# A two-helix minibinder against a tick protein

The starting design was a 63-residue minibinder that laid two helices against a putative negative regulator of the NF-kappaB transcription factor from Ixodes ticks, possibly just one domain of that protein. All structures and binding effects described here came from prediction, not measurement.

Target sequence: MSRSCCNALVEKLLDAGSPVDQPNKYGLTALSYAILSKADASVVYSLVSRGADPDVRVEWLRKTLLQLAVLGGDVERVCTLIRYGASPSTGNSEGESALSLALQSNRPLALWMLRAVAEVGAARRMVRNASRADSPEGVTAELFAEASSTPTLKRICRAAFRRRLGWRADAVASALPLPSKIREFLLLRGDV

Starting design: MTEEKKRKRKWLRLDIIAFKNFLIPLVEKNKKQSDPKMKKELEKAIKKTMEPLIEALKELEEL

The two are predicted to dock like this:
């Protein structure tokens, strides 16, 4: 599947000779194909490094790729999209976001997203309100705790680093002579 | 069959694969979903994904 999807995406780009984000008649871009077909992160990296927008919307569902990956339960593509700059808090006209969908379907993933991006403001308030409980346990308690406080300094710094570098952040963090734990933290691995 | 037609068939098959790969997990999640709001959202996404899938399958048959 992944090798076949990679070849198809490359052929689509070569064949069209068009902008990397050119949608077909169904509203699918090369990045859309990669995400919906569960392509390896290397294919997604290749597309975003050529300028593909990780926040592209699929018009027939009126959802971003990140929202579609959450709805489909594809944790690996969610993480890949966020690593390459997708926004979990961008709402549609109905107020729906990838973060709000994750809160309903996969709360560990919602916690990961909240920490990875260090969201503030309305997104954080929404998480706090949705995770409020009388006797919270497990991940719901962690969500409420995270959303009820300011993001830690290290998470704010990581978010700034990743926002400035976009898709290059992973390559830069991997190439720097960093202690292993700091590199993993910047790469959104291990303790997020 | 022309080179253009061969290329169109190839892209249609990729579209079909993408729709199927997205649709299958939605159906499986909907079977397990008890929250009415989330179940309604999944059913909407399933219906909206089925429409272009069926259209693509019909187009492929005609090529």
């Amino acid at each position: 599947m992944s090798r076949s999807c990679c070849n198809a995406l490359v052929e689509k780009l070569l064949d069209a000779g068009s902008p990397v984000d050119q949608p077909n008649k169904y509203g699918l871009t090369a990045l859309s194909y990669a995400i919906l077909s569960k392509a390896d992160a290397s294919v997604v990296y290749s597309l975003v490094s050529r300028g593909a927008d990780p926040d592209v919307r699929v018009e027939w569902l009126r959802k971003t790729l990140l929202q579609l990956a959450v709805l489909g339960g594809d944790v690996e593509r969610v993480c890949t999209l966020i690593r390459y700059g997708a926004s979990p808090s961008t709402g549609n006209s109905e107020g729906e976001s990838a973060l709000s969908l994750a809160l309903q379907s996969n709360r560990p993933l919602a916690l990961w997203m909240l920490r990875a991006v260090a969201e503030v403001g309305a997104a954080r308030r929404m998480v706090r309100n949705a995770s409020r409980a009388d006797s919270p346990e497990g991940v719901t308690a962690e969500l409420f705790a995270e959303a009820s406080s300011t993001p830690t300094l290290k998470r704010i710094c990581r978010a700034a680093f990743r926002r400035r570098l976009g898709w290059r952040a992973d390559a830069v963090a991997s190439a720097l002579p960093l202690p292993s734990k700091i590199r993993e933290f910047l790469l959104l691995r291990g303790d997020v | 069959m022309t080179e253009e037609k061969k290329r169109k068939r190839k892209w249609l098959r990729l579209d079909i694969i993408a729709f199927k790969n997205f649709l299958i997990p939605l159906v499986e999640k909907n079977k397990k979903q008890s929250d009415p709001k989330m179940k309604k959202e999944l059913e909407k996404a399933i219906k909206k994904t089925m429409e272009p899938l069926i259209e693509a399958l019909k187009e492929l048959e005609e090529l």

In helix 1 of the binder, L14 and A18 rested on the target's Y33, F19 met its Y26, L28 and W60, and F22 lay against its L36, L61 and L68. Helix 2 ran from the target's Q104 past L71 and W60 to the loop carrying K25 and Y26. At each step, a script made changes to the incumbent, the best binder so far, and the result was compared with it.

## Helix 1 and the Y26–W60 patch

Step 1 combined R13K and N21R. R13 had no stable partner, while N21 lay against the target's S37. For binding to the target, the pair was predicted to be beneficial, and it was carried forward. K13 also lacked a partner, and R21 only brushed the target's M1, S2 and L36 to K38. These contacts did not explain the gain, and neither change could be credited alone.

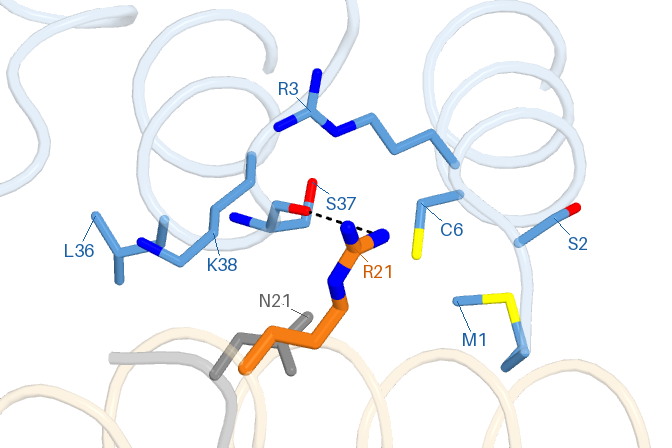
N21R near target M1, S2, L36, S37 and K38, with the old side chain gray, the new one orange and target residues blue. In every panel, a dashed line is a polar contact in that particular model; the text counts only contacts that most of the models share.

Step 2 made L14G, removing a leucine that touched the target's L9. With glycine there, engagement with the target was expected to be severely impaired, and the incumbent stayed. The model could no longer place the binder reliably. Glycine favors flexible backbones, so it may have destabilized helix 1.

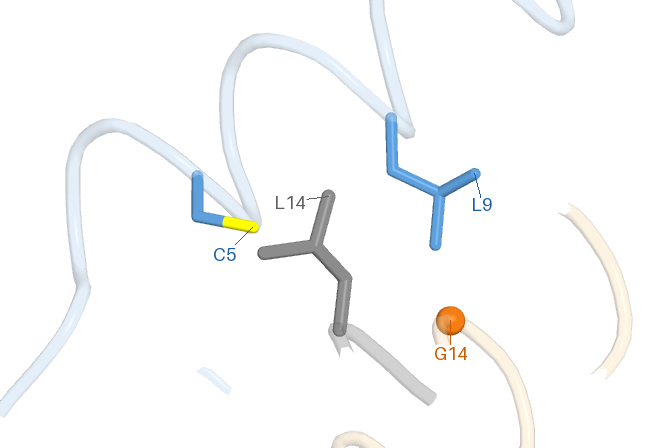
L14G beside target C5 and L9.

Step 3 made P52R in helix 2, where proline sat against the target's Y26 and W60. The P52R form was predicted to grip the target more tightly and became the incumbent. Arginine kept both partners, while the binder's L14, D15 and E55 regained contacts with the target's Y33, N24 and Y26, respectively. Removing proline probably made the helix more regular, and arginine's long, cationic side chain suits aromatic faces.

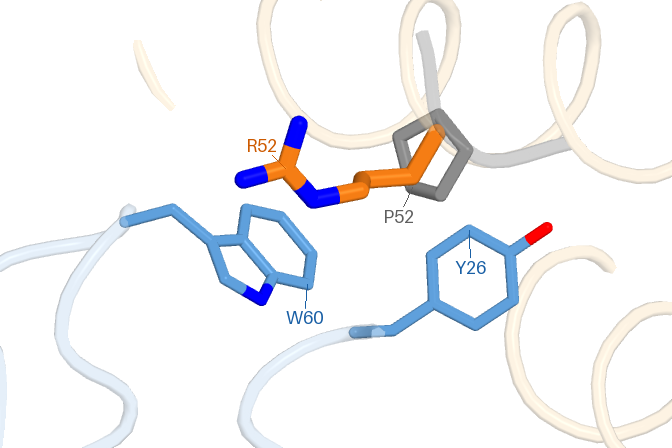
P52R against target Y26 and W60.

## The target's L71 and its surroundings

Step 4 paired K29N with E41H. K29 hydrogen-bonded to the backbone of the target's V70 and L71, and E41 formed a salt bridge with its K63 while lying near its like-charged E96. For predicted binding, the pair was inconsequential and was not kept. N29 bonded to the backbone of the target's L71 and G72, and H41 leaned on its E96 and L101. Relief from repulsion may have offset the lost salt bridge.

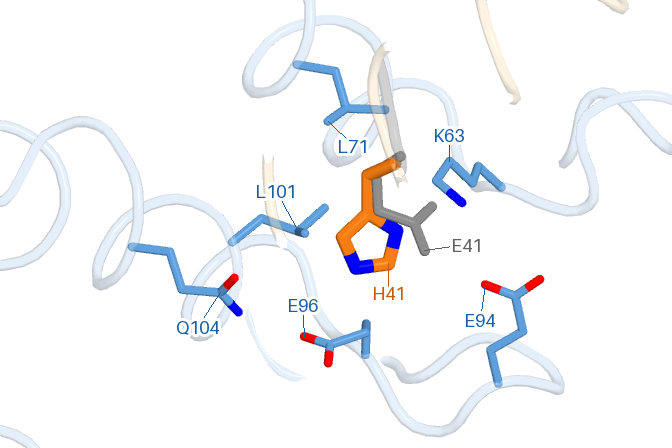
E41H among target K63, E94, E96 and L101.

Step 5 tried K29T, replacing the same backbone-bonding lysine. With threonine, engagement was modelled as impaired, so lysine stayed. T29 only grazed the target's L71, G72 and G73. A short side chain branched next to the backbone probably reached this edge poorly, and it is also less suited to a helix.

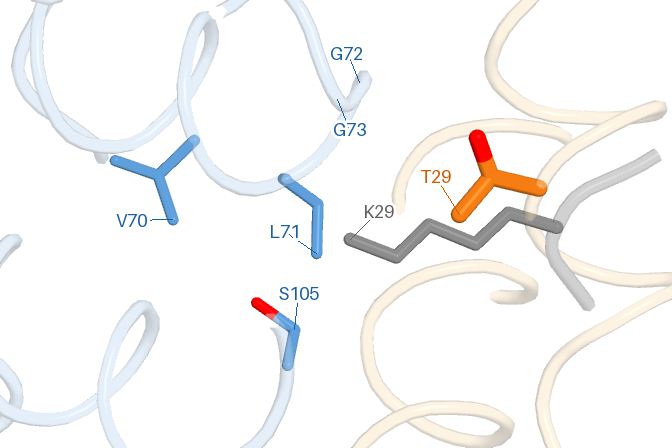
K29T near target V70, L71, G72 and G73.

Step 6 joined P25S to K29Q. P25 had made glancing contact with the target's K38 and G72, and K29 still bonded to the backbone of its V70 and L71. This form was predicted to hold the target more tightly and became the incumbent. S25 settled against the target's G72 and Q29 against G72 and G73, although the binder's F22 left the target's L61. Glycines leave room for a close approach, and losing a proline may have relaxed helix 1, but the two changes were not separated.

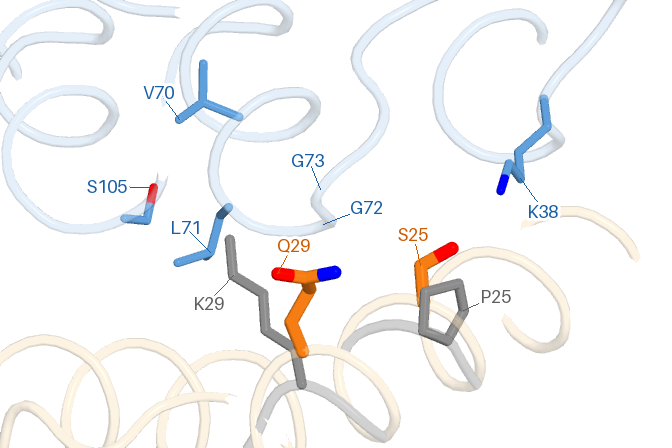
P25S and K29Q near target K38, L71, G72 and G73.

## The aromatic residues Y33, W60 and Y26

Step 7 combined L14A and A18M. L14 touched the target's L9 and Y33, and A18 also touched Y33. The pair made little difference to computed binding and was set aside. A14 made a backbone hydrogen bond with the target's Y33, and M18 spread across its L28, Y33, L36 and S37. The binder's D15 switched from the target's N24 to Y33, while F19 and A56 lost hold of its L28 and Y26, respectively. Gains and losses apparently balanced.

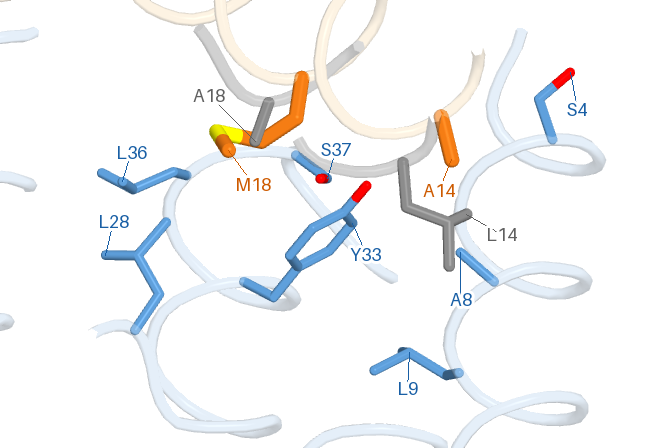
L14A and A18M near target L9, L28, Y33, L36 and S37.

Step 8 made K48W, where lysine lay along the target's W60. Engagement was expected to be impaired by the change, which was dropped. W48 touched the target's W60 and L61, but the binder's F19 and R52 both lost W60, and D15 lost its bond to the target's N24. The bulky ring may have displaced better-placed neighbors.

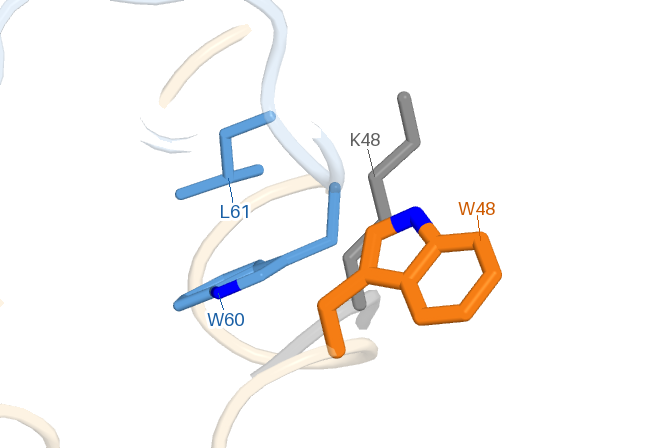
K48W against target W60 and L61.

Step 9 tested A18M alone, replacing the alanine on the target's Y33. The A18M form was predicted to grip about as tightly, so alanine remained. Methionine again reached the target's L28, Y33, L36 and S37. The binder's D15 traded the target's N24 for K12 and Y26, and L14 came off Y33. The extra bulk seemed to rearrange the interface without improving it.

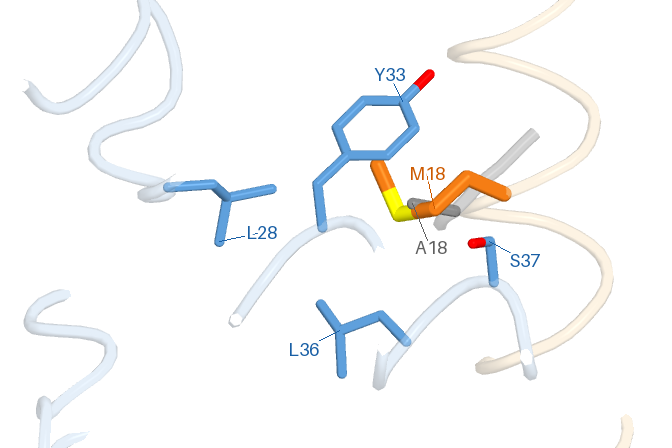
A18M among target L28, Y33, L36 and S37.

Step 10 made A56T. The alanine touched the target's Y26 and hydrogen-bonded to it through the backbone. For binding, the change was computed to be inconsequential, and the incumbent stood. T56 also touched and hydrogen-bonded to that tyrosine, though the binder's D15 lost contact with it. Threonine was apparently small enough to fit.

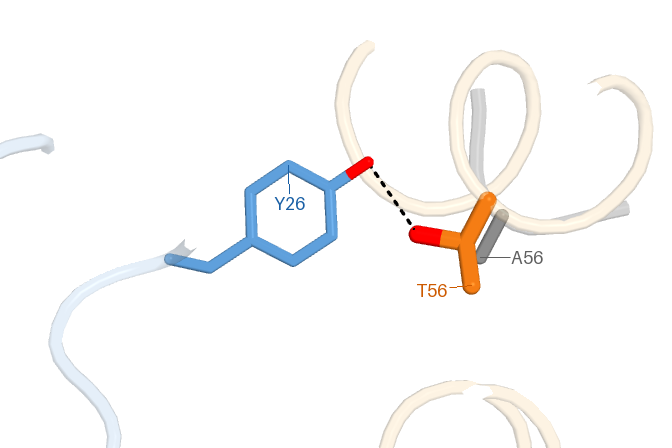
A56T beside target Y26.

## Hydrophobic contacts along both helices

Step 11 paired M38I with E41F. M38 lay on the target's L101 and Q104, and E41 bridged to its K63 near the acidic E94 and E96. With both changes, predicted engagement was badly impaired, and they were discarded. I38 shifted to the target's Q104 and S105, F41 met its L71, E96 and L101, and the binder's L26 lost L71. The stiffer side chains may have disturbed the fit. The lost salt bridge was an unlikely sole cause, since step 4 had tolerated that.

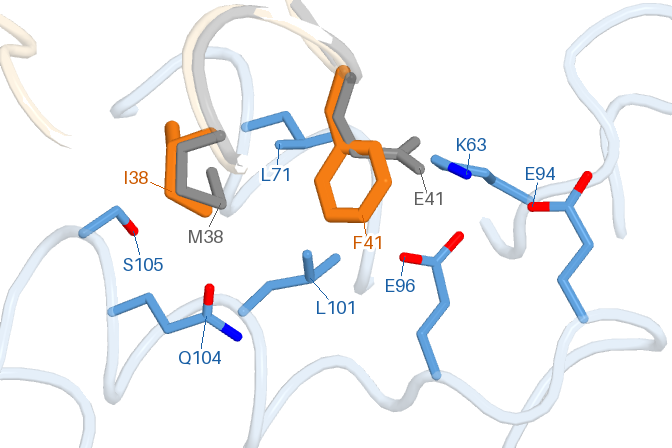
M38I and E41F near target K63, L71, E96, L101, Q104 and S105.

Step 12 combined L14F and F22M. L14 touched the target's L9 and Y33, and F22 its L36 and L68. This form was modelled to grip far less tightly and was not kept. F14 moved to the target's C5 and L9, leaving Y33, while M22 kept the old partners. The binder's K10 also approached the target's like-charged K12. Crowding at position 14 or the missing ring at 22 could have been responsible.

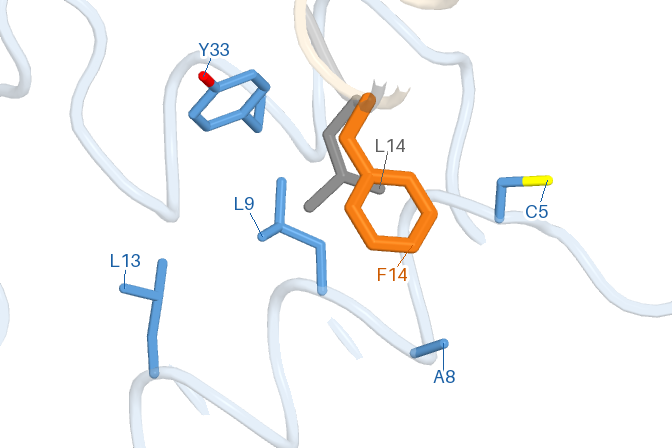
L14F near target C5, L9 and Y33.

## The K25–Y26 loop and the helices beside it

Step 13 made A56Y, again at the alanine tucked against the target's Y26. For predicted binding it was very harmful, and alanine stayed. Y56 touched that tyrosine without the hydrogen bond, and the binder's D15 and F19 both lost contact with it. Since threonine had fitted, the large ring probably pried the binder away from the loop.

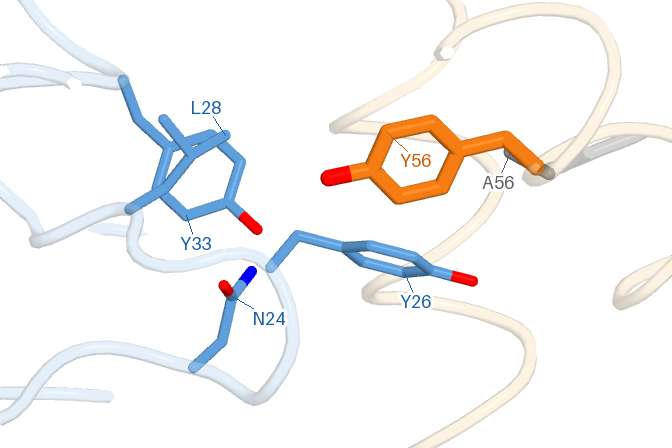
A56Y near target N24, Y26, L28 and Y33.

Step 14 combined the reversion R21N with R52K. R21 touched the target's S37 and bonded to its backbone, and R52 lay on its Y26 and W60. Engagement was expected to be preserved, which left the incumbent in place. N21 reproduced the S37 contacts, and K52 kept only W60. Neither arginine seemed essential, consistent with step 3 having owed much to the removal of proline.

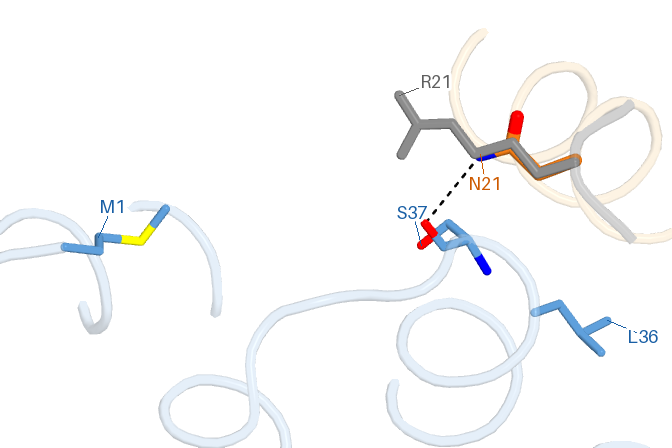
R21N near target M1, L36 and S37.

Step 15 paired T49N with E59Q. T49 touched the target's W60, while E59 formed a salt bridge with its K25 and a hydrogen bond with its Y26. This form was predicted to grip less tightly and was dropped. N49 still met W60, and Q59 hydrogen-bonded to both loop residues. The lost charge pairing was a plausible cause, but so was a more polar residue against the tryptophan.

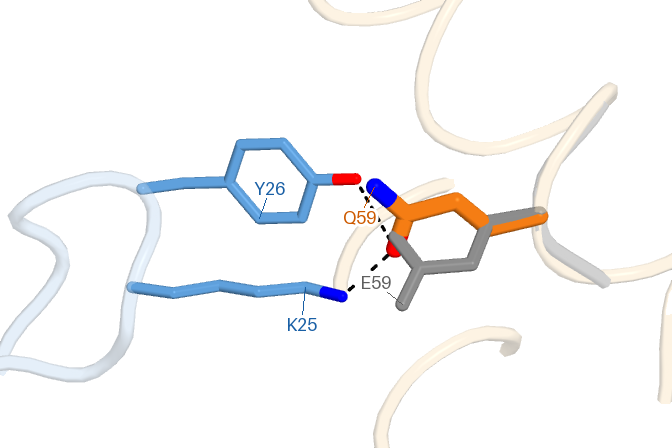
E59Q beside target K25 and Y26.

Step 16 made T49V, replacing the threonine on the target's W60. The modelled effect on binding was negligible, so threonine remained. Valine, of nearly the same shape, kept the contact, suggesting that the hydroxyl contributed little.

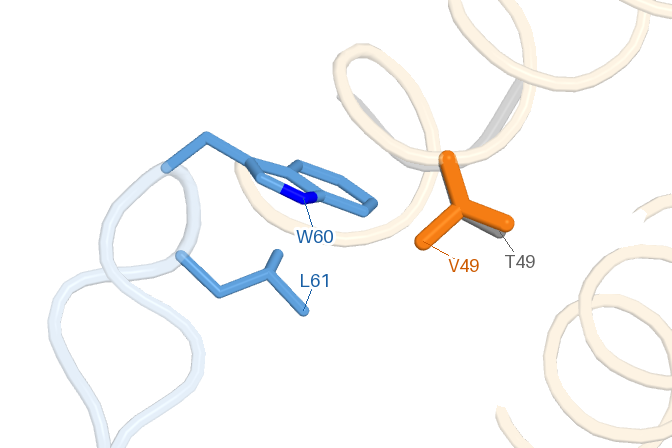
T49V beside target W60 and L61.

Step 17 tested L14A alone, shortening the leucine on the target's L9 and Y33. Predicted engagement was preserved, and the incumbent was retained. A14 kept only Y33, and the binder's D15 and R52 slipped off the target's Y26. The leucine's reach thus seemed dispensable, supporting the idea that glycine had mainly hurt the helix.

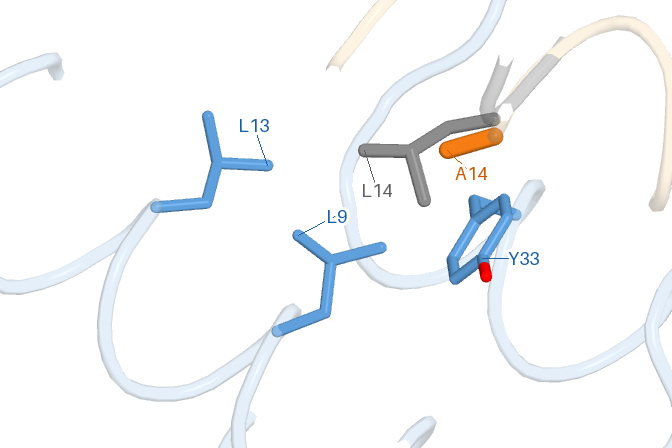
L14A near target L9, L13 and Y33.

Step 18 combined W11S and K48W. W11 rested on the target's L13, and K48 on its W60. This form was computed to hold the target less tightly and was not kept. S11 had no lasting partner, W48 again met the target's W60 and L61, and the binder's R52 lost the target's Y26. Because K48W alone had been unfavorable, the role of W11S stayed unclear.

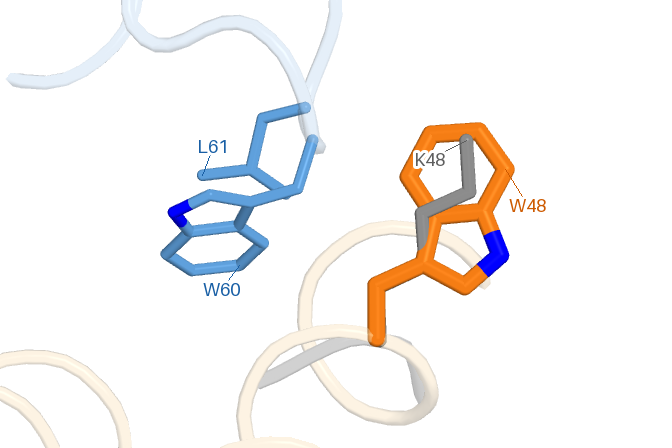
K48W next to target W60 and L61.

## The interface as a whole

The best design came from step 6 and carried R13K, N21R, P25S, K29Q and P52R. Its predicted binding was far better than that of the start, and its interface was modelled with confidence.

Final design: MTEEKKRKRKWLKLDIIAFKRFLISLVEQNKKQSDPKMKKELEKAIKKTMERLIEALKELEEL

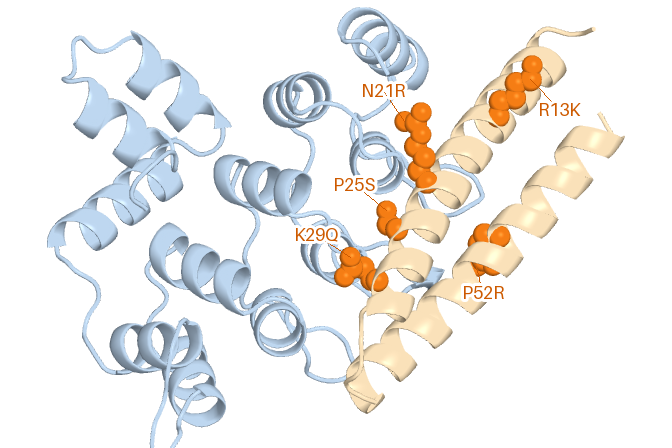
The final complex, with the target pale blue, the binder pale orange and side chains that differ from the start as orange spheres.

The predictions favored two regular helices across the target's Y26, Y33, W60 and nearby leucines. The binder's F19, F22, L26, M38 and L42 supplied hydrophobic contacts, though none was varied alone. Position 14 accepted leucine or alanine, and position 18 alanine or methionine. Near the target's G72 and G73, serine at 25 with glutamine at 29 was favored. Around its W60, the models favored lysine at 48, threonine or valine at 49, and arginine or lysine at 52. Its K25–Y26 loop suited a small residue at 56 and possibly an acidic one at 59.

The predictions argued against glycine at 14, threonine at 29, tryptophan at 48, proline at 52 and tyrosine at 56. They also disfavored M38I with E41F, L14F with F22M, and T49N with E59Q, each tested only as a pair. Overall, they favored side chains that let the helices sit close over added bulk.